Remodelling an antibody Fv against excisionase

The starting design was an antibody Fv of 235 residues, modelled against a largely helical surface of excisionase. No affinity was measured, and every structure and outcome described here is a computed prediction.

Target sequence: MAQVIFNEEWVVEERLTARTGLDNRQIEKYRQGCWIEGVHFKRVSPSGEKTLRGITWYNYPKINQMIQDA

Starting design: VH: QVQLVQSGAEVKKPGSSVKVSCKASGGTLDFSAVSWVRQAPGQGLEYLGYIMVGADITNYNEKFKGRVTITADKSTSTAYMELSSLRSEDTAVYYCARKNMPPKSPYYNREVWGQGTMVTVSS VL: DVVMTQSPLSLPVTLGQPASISCRSSQSLVDSYGYTYLNWFQQRPGQSPRRLIYKASNRDSGVPDRFSGSGSGTDFTLKISRVEAEDVGVYYCMQKRQFPRTFGQGTKLEIK

In silico complex, binder last:
Amino acid sequence: MAQVIFNEEWVVEERLTARTGLDNRQIEKYRQGCWIEGVHFKRVSPSGEKTLRGITWYNYPKINQMIQDA
Amino acid sequence: QVQLVQSGAEVKKPGSSVKVSCKASGGTLDFSAVSWVRQAPGQGLEYLGYIMVGADITNYNEKFKGRVTITADKSTSTAYMELSSLRSEDTAVYYCARKNMPPKSPYYNREVWGQGTMVTVSS
Amino acid sequence: DVVMTQSPLSLPVTLGQPASISCRSSQSLVDSYGYTYLNWFQQRPGQSPRRLIYKASNRDSGVPDRFSGSGSGTDFTLKISRVEAEDVGVYYCMQKRQFPRTFGQGTKLEIK
């Protein structure tokens, strides 16, 4: 059993793109196929209202670890 | 289970190029990291670079500055390493290695190596 | 480049006895999130390398439990509790903390 100690730094897609070089299509592909919701990304609604267009946030330290350990 | 099969041995003249293939069987290269490592006769291991397939993120050892190119063809499940401007010092066995990245895969984090490709550079 | 220094470079061992291989890095291999980027590889004669240990101490699938890794920061150790004939080969440590990834020089394990 591994005990994980990590700092979370949640960023929006634009910041993730700037830091990793992944474009929007690649991010979507990883979100749908490789990353785990709640771990690598989460959807946060600014208001919590009906018909909300939540913003997807990305756990940059976790994604960076994955890339560095490629 | 995924296996990696590399192209056959090559004999090259100085100044030419070589392109080594690394074919994965039993799965797609999507969400794989493919690394290339070489070993000169009687020597240790030297890292050349990698590609994160699908994202097309590559990283190259600066020692080879501009001489190495790593690509992948998802439709054929094949990764490639091309080394140009060959010198006698590039004589080595070239290995590919694949790491499975998706956490949901039963093969998550598994690392598999190809059999190696001998490249001999001599005049 | 991060320099990886192994010792010893040649390790003759009596069958059934323990073996210990040291690996030292010129920089810490622990990132700011607490992950350690140190792997160990085995290369049997005439074969491709095989990963044995990842993240300093985790055995890869199918690796016998007589192999163990330990260490932190810059000093790492691979131990074989009881050497078997099939363990003959060259052992490499490798760091993934900084690019380019670099290997130690290798330790040749032999049965004396």
């Amino acid at each position: 059993m591994a005990q994980v100690i990590f700092n979370e730094e949640w960023v929006v897609e634009e910041r993730l793109t700037a830091r990793t070089g992944l474009d929007n299509r690649q991010i979507e592909k990883y979100r749908q196929g490789c990353w785990i919701e709640g771990v690598h990304f989460k959807r946060v609604s600014p208001s919590g209202e009906k018909t909300l267009r939540g913003i997807t946030w990305y756990n940059y330290p976790k994604i960076n670890q994955m890339i560095q350990d490629a | 289970q995924v296996q990696l099969v590399q192209s056959g041995a090559e004999v090259k003249k100085p100044g030419s190029s070589v392109k080594v293939s690394c074919k994965a069987s039993g799965g797609t290269l999507d969400f794989s990291a493919v690394s290339w490592v070489r070993q000169a006769p009687g020597q240790g291991l030297e890292y050349l670079g990698y590609i994160m397939v699908g994202a097309d993120i590559t990283n190259y050892n600066e020692k080879f500055k501009g001489r190495v190119t790593i690509t992948a063809d998802k439709s054929t499940s094949t990764a490639y390493m091309e080394l140009s401007s060959l010198r006698s010092e590039d004589t080595a066995v070239y290995y590919c290695a694949r790491k499975n990245m998706p956490p949901k895969s039963p093969y998550y984090n598994r690392e598999v190596w190809g059999q190696g490709t001998m490249v001999t550079v001599s005049s | 480049d991060v320099v990886m220094t192994q010792s010893p470079l040649s390790l003759p061992v009596t069958l059934g006895q323990p073996a210990s291989i040291s690996c030292r890095s010129s920089q810490s291999l622990v990132d700011s999130y607490g992950y350690t980027y140190l792997n160990w590889f085995q290369q049997r004669p005439g074969q491709s390398p095989r990963r044995l240990i990842y993240k300093a101490s985790n055995r890869d699938s199918g690796v016998p439990d007589r192999f163990s890794g330990s260490g932190s920061g810059t000093d790492f150790t691979l131990k074989i509790s009881r050497v078997e004939a099939e363990d003959v080969g060259v052992y490499y440590c490798m760091q993934k903390r900084q690019f380019p990834r670099t290997f130690g020089q290798g330790t040749k394990l032999e049965i004396k």

Numbering runs sequentially along each chain. Binder residues are marked VH or VL, and residues without a chain label belong to the target.

The Fv covered two main patches. At one, VH F31 lay against target K29, Y30, G33 and C34, while VH P102 and VH P103 in CDR-H3 also met C34. At the other, the target's C-terminal end, VL Y37 rested on Q65 and Q68, VH M101 touched M66, and VH K99 and VL K96 formed salt bridges with D69. VL R101 hydrogen-bonded to the backbone of Q68 and A70. Each trial was built on and compared with the reference, meaning the best design up to that point.

1. Replacing Y with Q at VL position 37, in CDR-L1, made predicted affinity fall. The tyrosine had covered Q65 and Q68, whereas glutamine only grazed D69, and the salt bridge from VH K99 to D69 was lost. A broad ring probably suited these target glutamines better than a slim polar chain did.

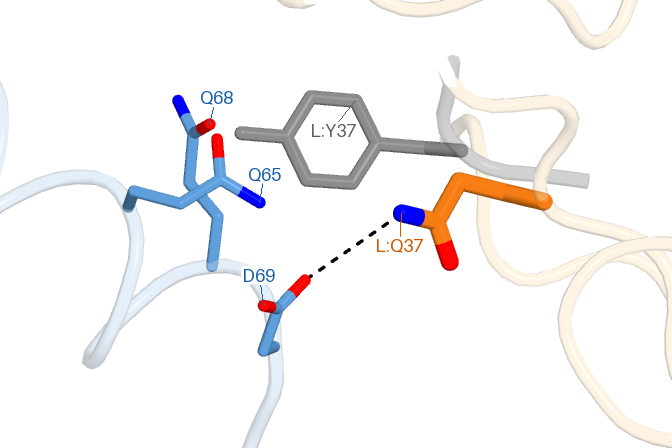
Y to Q at VL position 37, with the old side chain gray, the new one orange, and target Q65, Q68 and D69 blue. The close-ups each come from a single predicted structure, whose polar contacts are dashed; the discussion ignores those that don't recur across predictions.

2. I to W at VH position 57, in CDR-H2, was combined with Y to Q at VL position 37, and predicted affinity fell. Tryptophan kept the contact with L22 and reached I67, while glutamine hydrogen-bonded to D69. However, the ring against Q65 and Q68 was again missing, as were the lysine salt bridges to D69. The tryptophan's own effect could not be separated.

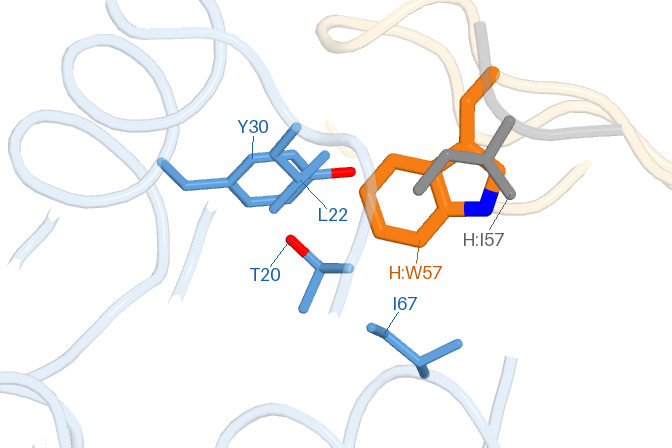
I to W at VH position 57, beside target T20, L22, Y30 and I67.

3. With F to H at VH position 31 and R to H at VL position 97, predicted affinity fell. In CDR-H1, histidine retained G33 and C34 but gave up the phenylalanine's contacts with K29 and Y30. In CDR-L3, VL H97 no longer made the backbone hydrogen bond to Q68. Either loss could have been responsible.

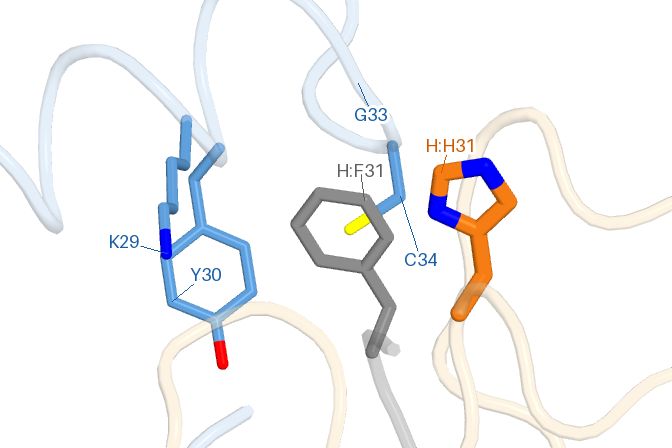
F to H at VH position 31, with target K29, Y30, G33 and C34.

4. This trial combined M to Y at VH position 101, Y to H at VL position 35 and R to D at VL position 97. Predicted affinity fell sharply. The original residues had engaged M66, K62, Q65 and Q68, but the variant could not be placed reliably on the target, leaving no new contacts to explain the result.

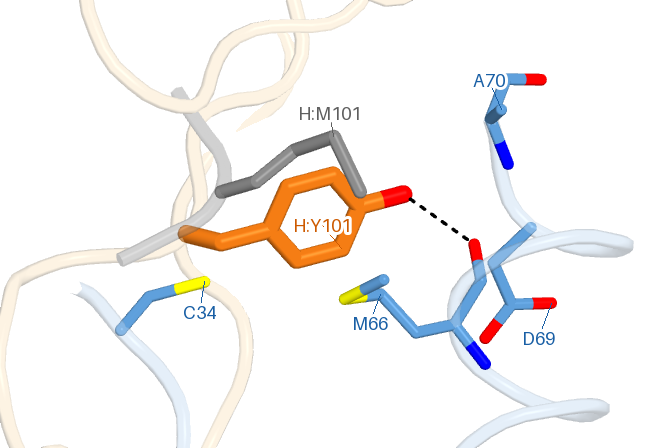
M to Y at VH position 101, with target C34, M66, D69 and A70.

5. A single replacement, R to W at VL position 101 in CDR-L3, brought a large fall in predicted affinity. Arginine had hydrogen-bonded to the backbone of Q68 and A70, and with tryptophan no dependable binding arrangement emerged. A rigid indole probably could not stand in for a flexible hydrogen-bond donor at the target's terminus.

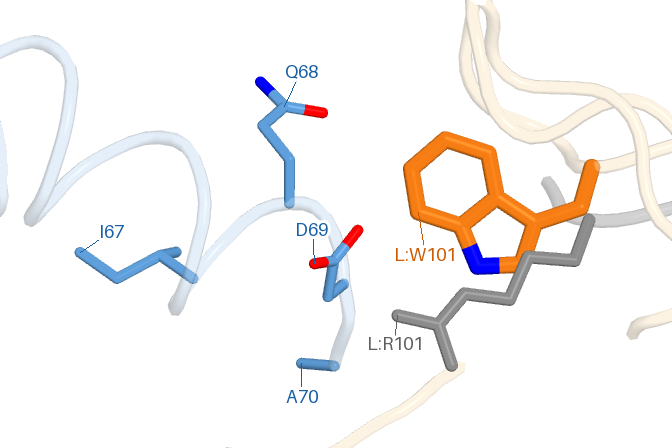
R to W at VL position 101, with target I67, Q68, D69 and A70.

6. P to A at VH position 103 came with K to R at VH position 104, and predicted affinity rose. Alanine preserved the proline's contact with I36 and formed a backbone-to-backbone hydrogen bond with C34. Arginine also reached I36, whereas lysine had lacked a steady partner. Proline has no backbone NH, so its removal may have helped the loop pair with the target. Both replacements entered the reference.

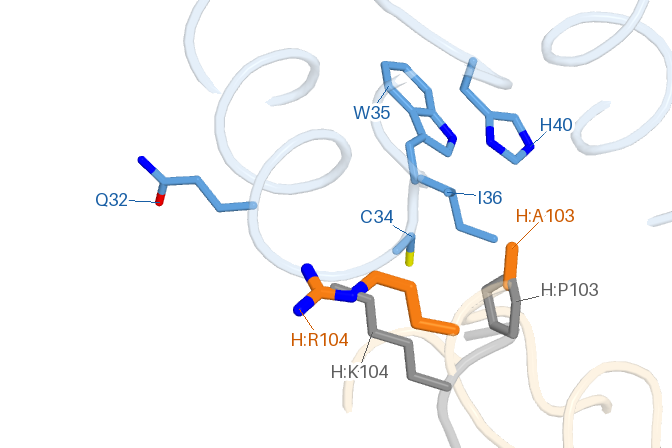
P to A at VH position 103 and K to R at VH position 104, near target C34, W35 and I36.

7. The VH replacements F to L at position 31, G to V at position 54 and K to R at position 99 together made predicted affinity fall. Valine settled against Q26, K29 and Y30, and arginine maintained the salt bridge to D69. Leucine, however, lost K29, and VH A103 lost its bond to C34 and contact with I36. These losses may have outweighed the added packing.

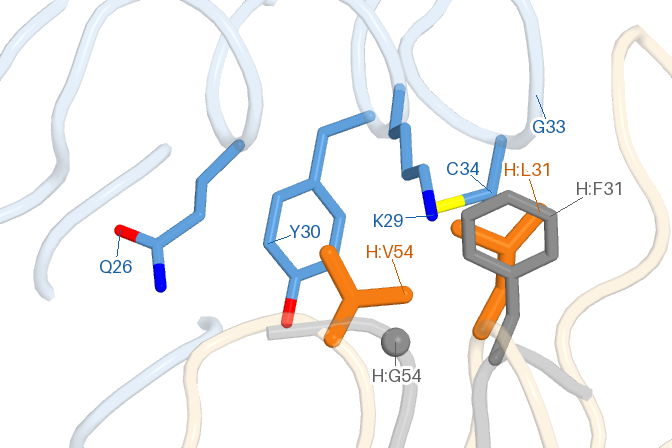
F to L at VH position 31 and G to V at VH position 54, near target Q26, K29, Y30 and C34.

8. G to A at VH position 54, P to N at VH position 102 and Y to W at VL position 37 were made together. Predicted affinity rose, and all three joined the reference. Alanine rested on K29 and Y30, which glycine had hardly reached, and the larger tryptophan ring covered D69 as well as Q65 and Q68. Asparagine touched C34 more lightly than proline had. Elsewhere, VH D30 gained a salt bridge to K29, and VH R104 left I36 and bonded to the backbone of R31. Fuller packing and a rearranged CDR-H3 were both plausible causes.

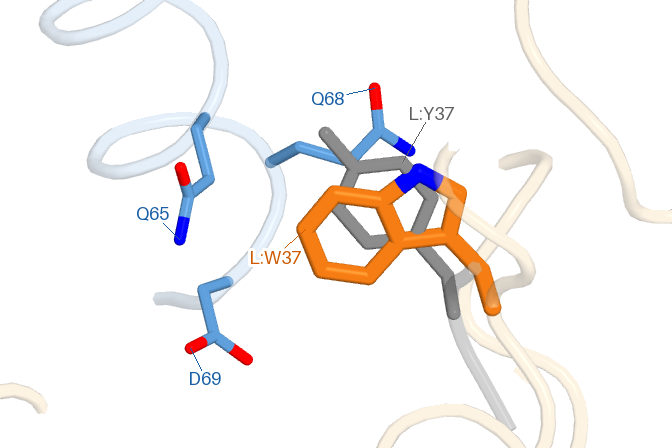
Y to W at VL position 37, with target Q65, Q68 and D69.

9. After M to L at VH position 101, predicted affinity held about steady, and the reference kept methionine. Leucine met the same M66, D69 and A70, suggesting that another aliphatic side chain of similar size could serve, even though VL K96 lost its salt bridge to D69.

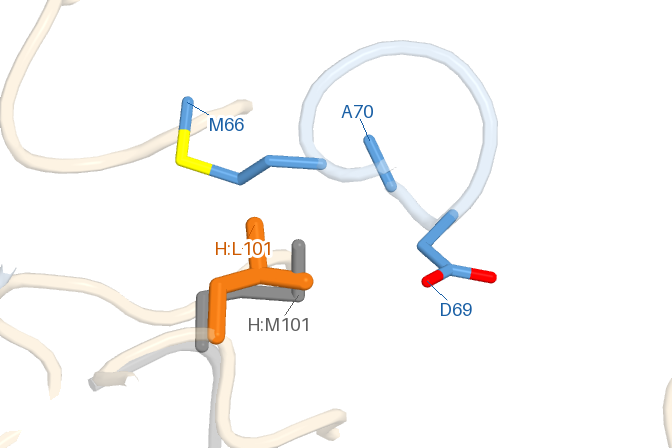
M to L at VH position 101, with target M66, D69 and A70.

10. Y to F at VL position 33 left predicted affinity essentially unchanged and was not retained. Tyrosine had lain against F6 and P61, while phenylalanine met Y60, P61 and N64. This CDR-L1 position apparently could do without the hydroxyl when a ring remained.

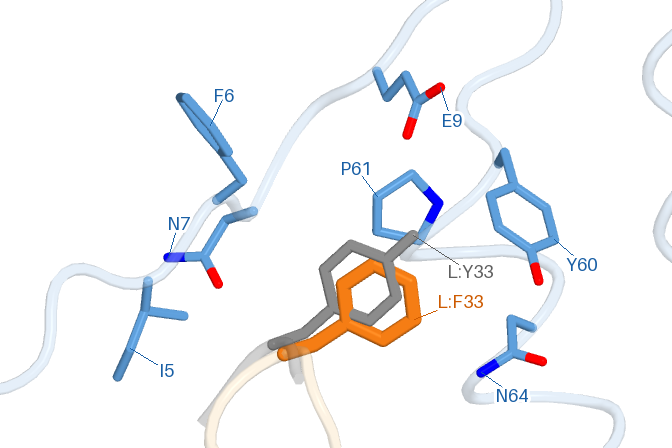
Y to F at VL position 33, near target F6, Y60, P61 and N64.

11. When VH received F to L at position 31, Y to W at position 50 and K to H at position 99, predicted affinity fell. Tryptophan added contact with I67 and a hydrogen bond to the backbone of A70. Histidine lay against D69 and A70 without the former salt bridge, and leucine retained only G33. Poorer coverage by VH position 31 was one plausible cause, although it was not isolated.

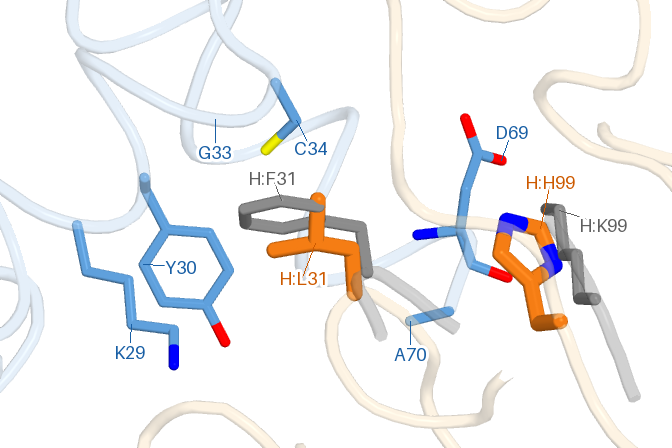
F to L at VH position 31 and K to H at VH position 99, near target Y30, G33, D69 and A70.

12. M to R at VH position 101 caused predicted affinity to fall. Arginine formed a salt bridge with D69 and a hydrogen bond to the backbone of M66, but surrendered the methionine's packing against M66 and A70. The polar contacts probably did not repay that loss and the cost of stripping water from a charged group.

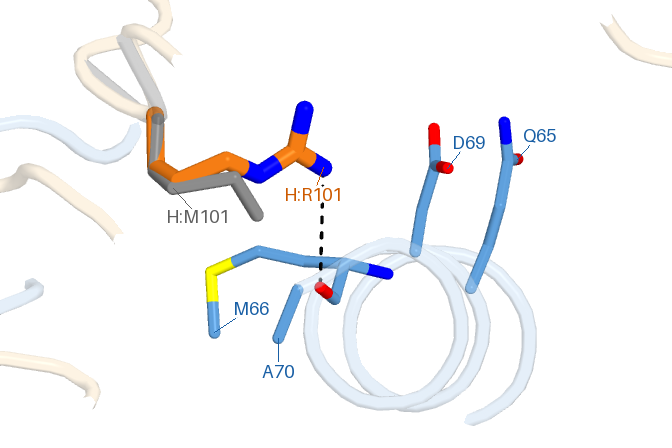
M to R at VH position 101, with target Q65, M66, D69 and A70.

13. N to P at VH position 102 and R to K at VH position 104 restored the starting residues there. Predicted affinity fell. Like asparagine, proline only brushed C34. Arginine, however, had hydrogen-bonded to the backbone of R31, Q32, C34 and W35, whereas lysine merely leaned on I36. Losing this network was the likelier cause, though proline may also have constrained the loop.

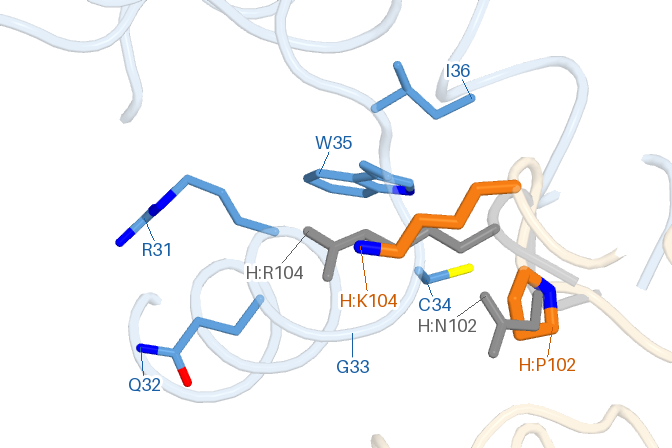
R to K at VH position 104 and N to P at VH position 102, beside target R31 through I36.

14. Pairing F to Q at VH position 31 with G to I at VL position 34 produced a fall in predicted affinity. Isoleucine, like glycine, scarcely reached target Q3. Glutamine lost K29 and Y30, as did VH A54, and the salt bridge from VH D30 to K29 disappeared. The phenyl ring may therefore have supported its neighbours' contacts as well as its own.

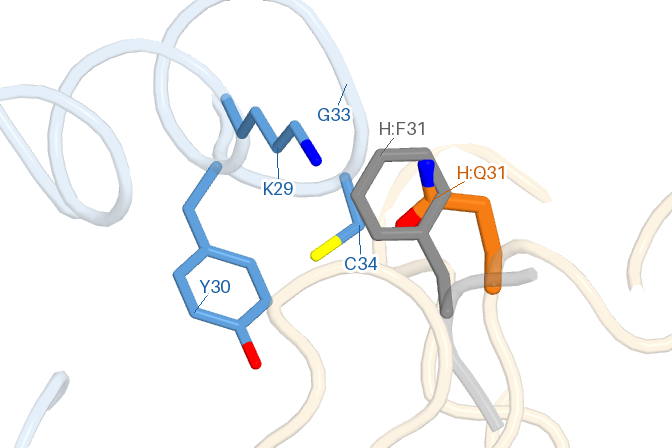
F to Q at VH position 31, with target K29, Y30, G33 and C34.

15. With R to E at VH position 104, predicted affinity fell. The hydrogen bonds along the target backbone vanished, leaving only contact with C34. Backbone carbonyls accept hydrogen bonds, which likely explained why arginine's donor-rich guanidinium suited this site better than a carboxylate.

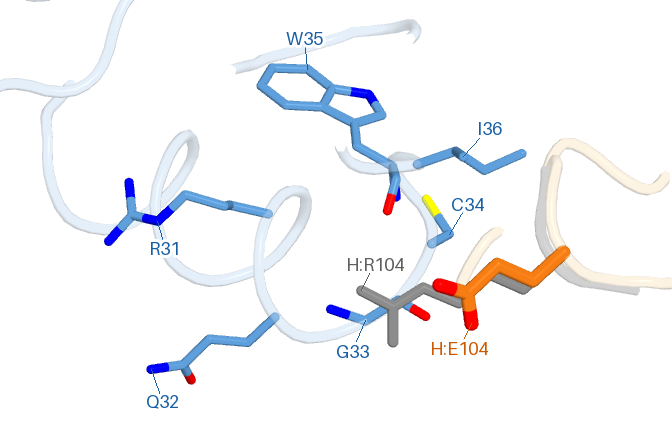
R to E at VH position 104, beside target R31 through I36.

16. With K to L at VH position 99, predicted affinity rose, and the variant became the reference. Leucine rested against D69, replacing the lysine's salt bridge and its hydrogen bond to that residue's backbone. Meanwhile, VL Y35 gained contact with I5 and VL K55 hydrogen-bonded to Q65. Because VL K96 already paired with D69, another lysine may have cost more to desolvate than it returned.

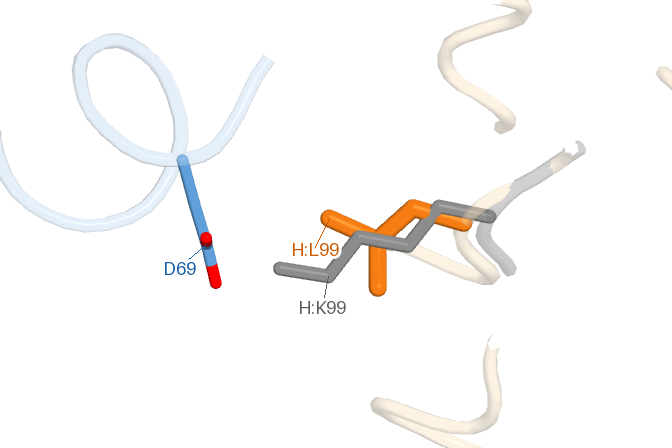
K to L at VH position 99, beside target D69.

17. A to S at VH position 55 and R to N at VL position 97 left predicted affinity about level, so the reference stood. Serine kept the alanine's contacts with Q26 and Y30 and added a hydrogen bond to Y30, without evident net benefit. Asparagine preserved the bond from the binder's backbone to Q68.

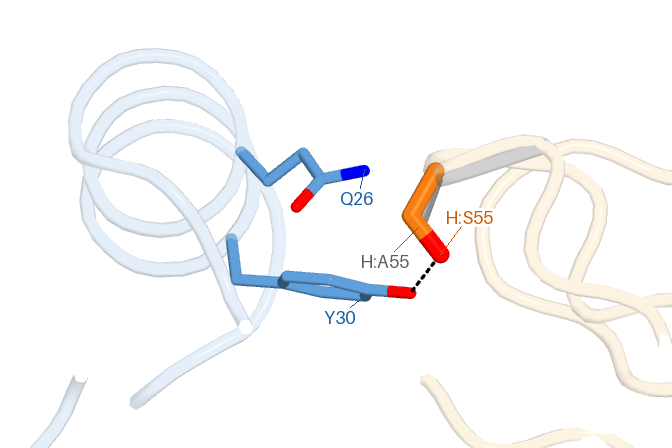
A to S at VH position 55, with target Q26 and Y30.

18. R to T at VL position 97 made no appreciable difference to predicted affinity and was not adopted. Threonine bonded to Q68 through its backbone, just as arginine had, which probably explained why the long, charged side chain was dispensable.

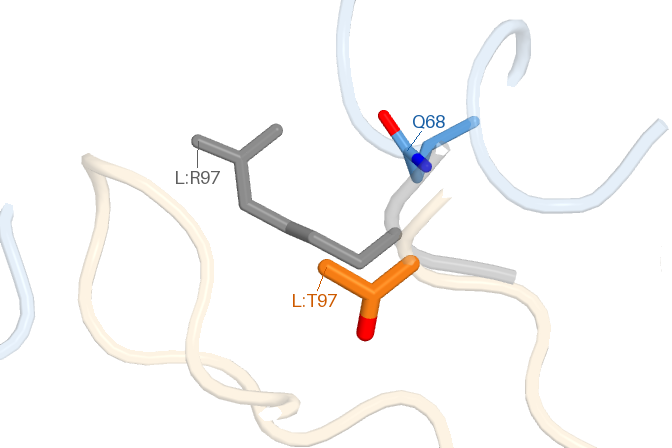
R to T at VL position 97, beside target Q68.

The best design was the reference established in trial 16, with a confidently modelled interface and a predicted affinity far above that of the start. In VH it carried G to A at position 54, K to L at 99, P to N at 102, P to A at 103 and K to R at 104. In VL it carried Y to W at position 37.

Final design: VH: QVQLVQSGAEVKKPGSSVKVSCKASGGTLDFSAVSWVRQAPGQGLEYLGYIMVAADITNYNEKFKGRVTITADKSTSTAYMELSSLRSEDTAVYYCARLNMNARSPYYNREVWGQGTMVTVSS VL: DVVMTQSPLSLPVTLGQPASISCRSSQSLVDSYGYTWLNWFQQRPGQSPRRLIYKASNRDSGVPDRFSGSGSGTDFTLKISRVEAEDVGVYYCMQKRQFPRTFGQGTKLEIK

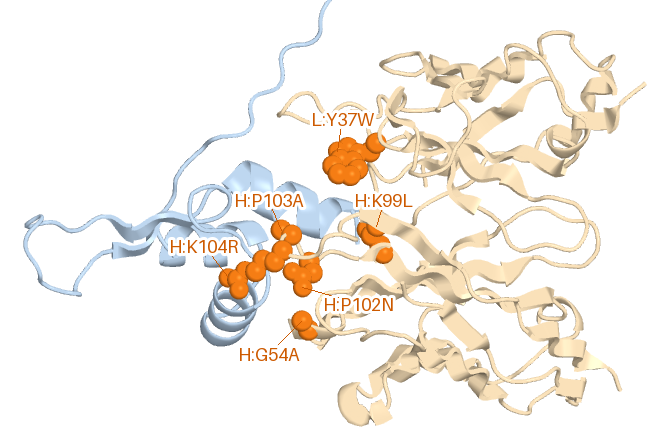
The final complex, with the target pale blue, the binder pale orange and the side chains that differ from the start as orange spheres.

Along target K29 to I36, the predictions favored close packing combined with hydrogen bonds to the backbone. VH F31 and VH A54 covered K29 and Y30, VH A103 paired with C34, and VH R104 supplied donors to R31, Q32 and W35. Glutamate at VH position 104 was disfavored. So was every variant lacking VH F31, although each also carried other replacements.

At the target's C-terminal end, the predictions favored a broad aromatic ring at VL position 37, leucine at VH position 99, and methionine or leucine at VH position 101. Beside these, VL K96 paired with D69, and VL R101 held the backbone of Q68 and A70. VL position 97 tolerated asparagine or threonine, which kept its backbone bond. The choices to avoid were glutamine at VL position 37, tryptophan at VL position 101 and arginine at VH position 101. Around D69, the predictions preferred nonpolar packing from CDR-H3 to additional salt bridges.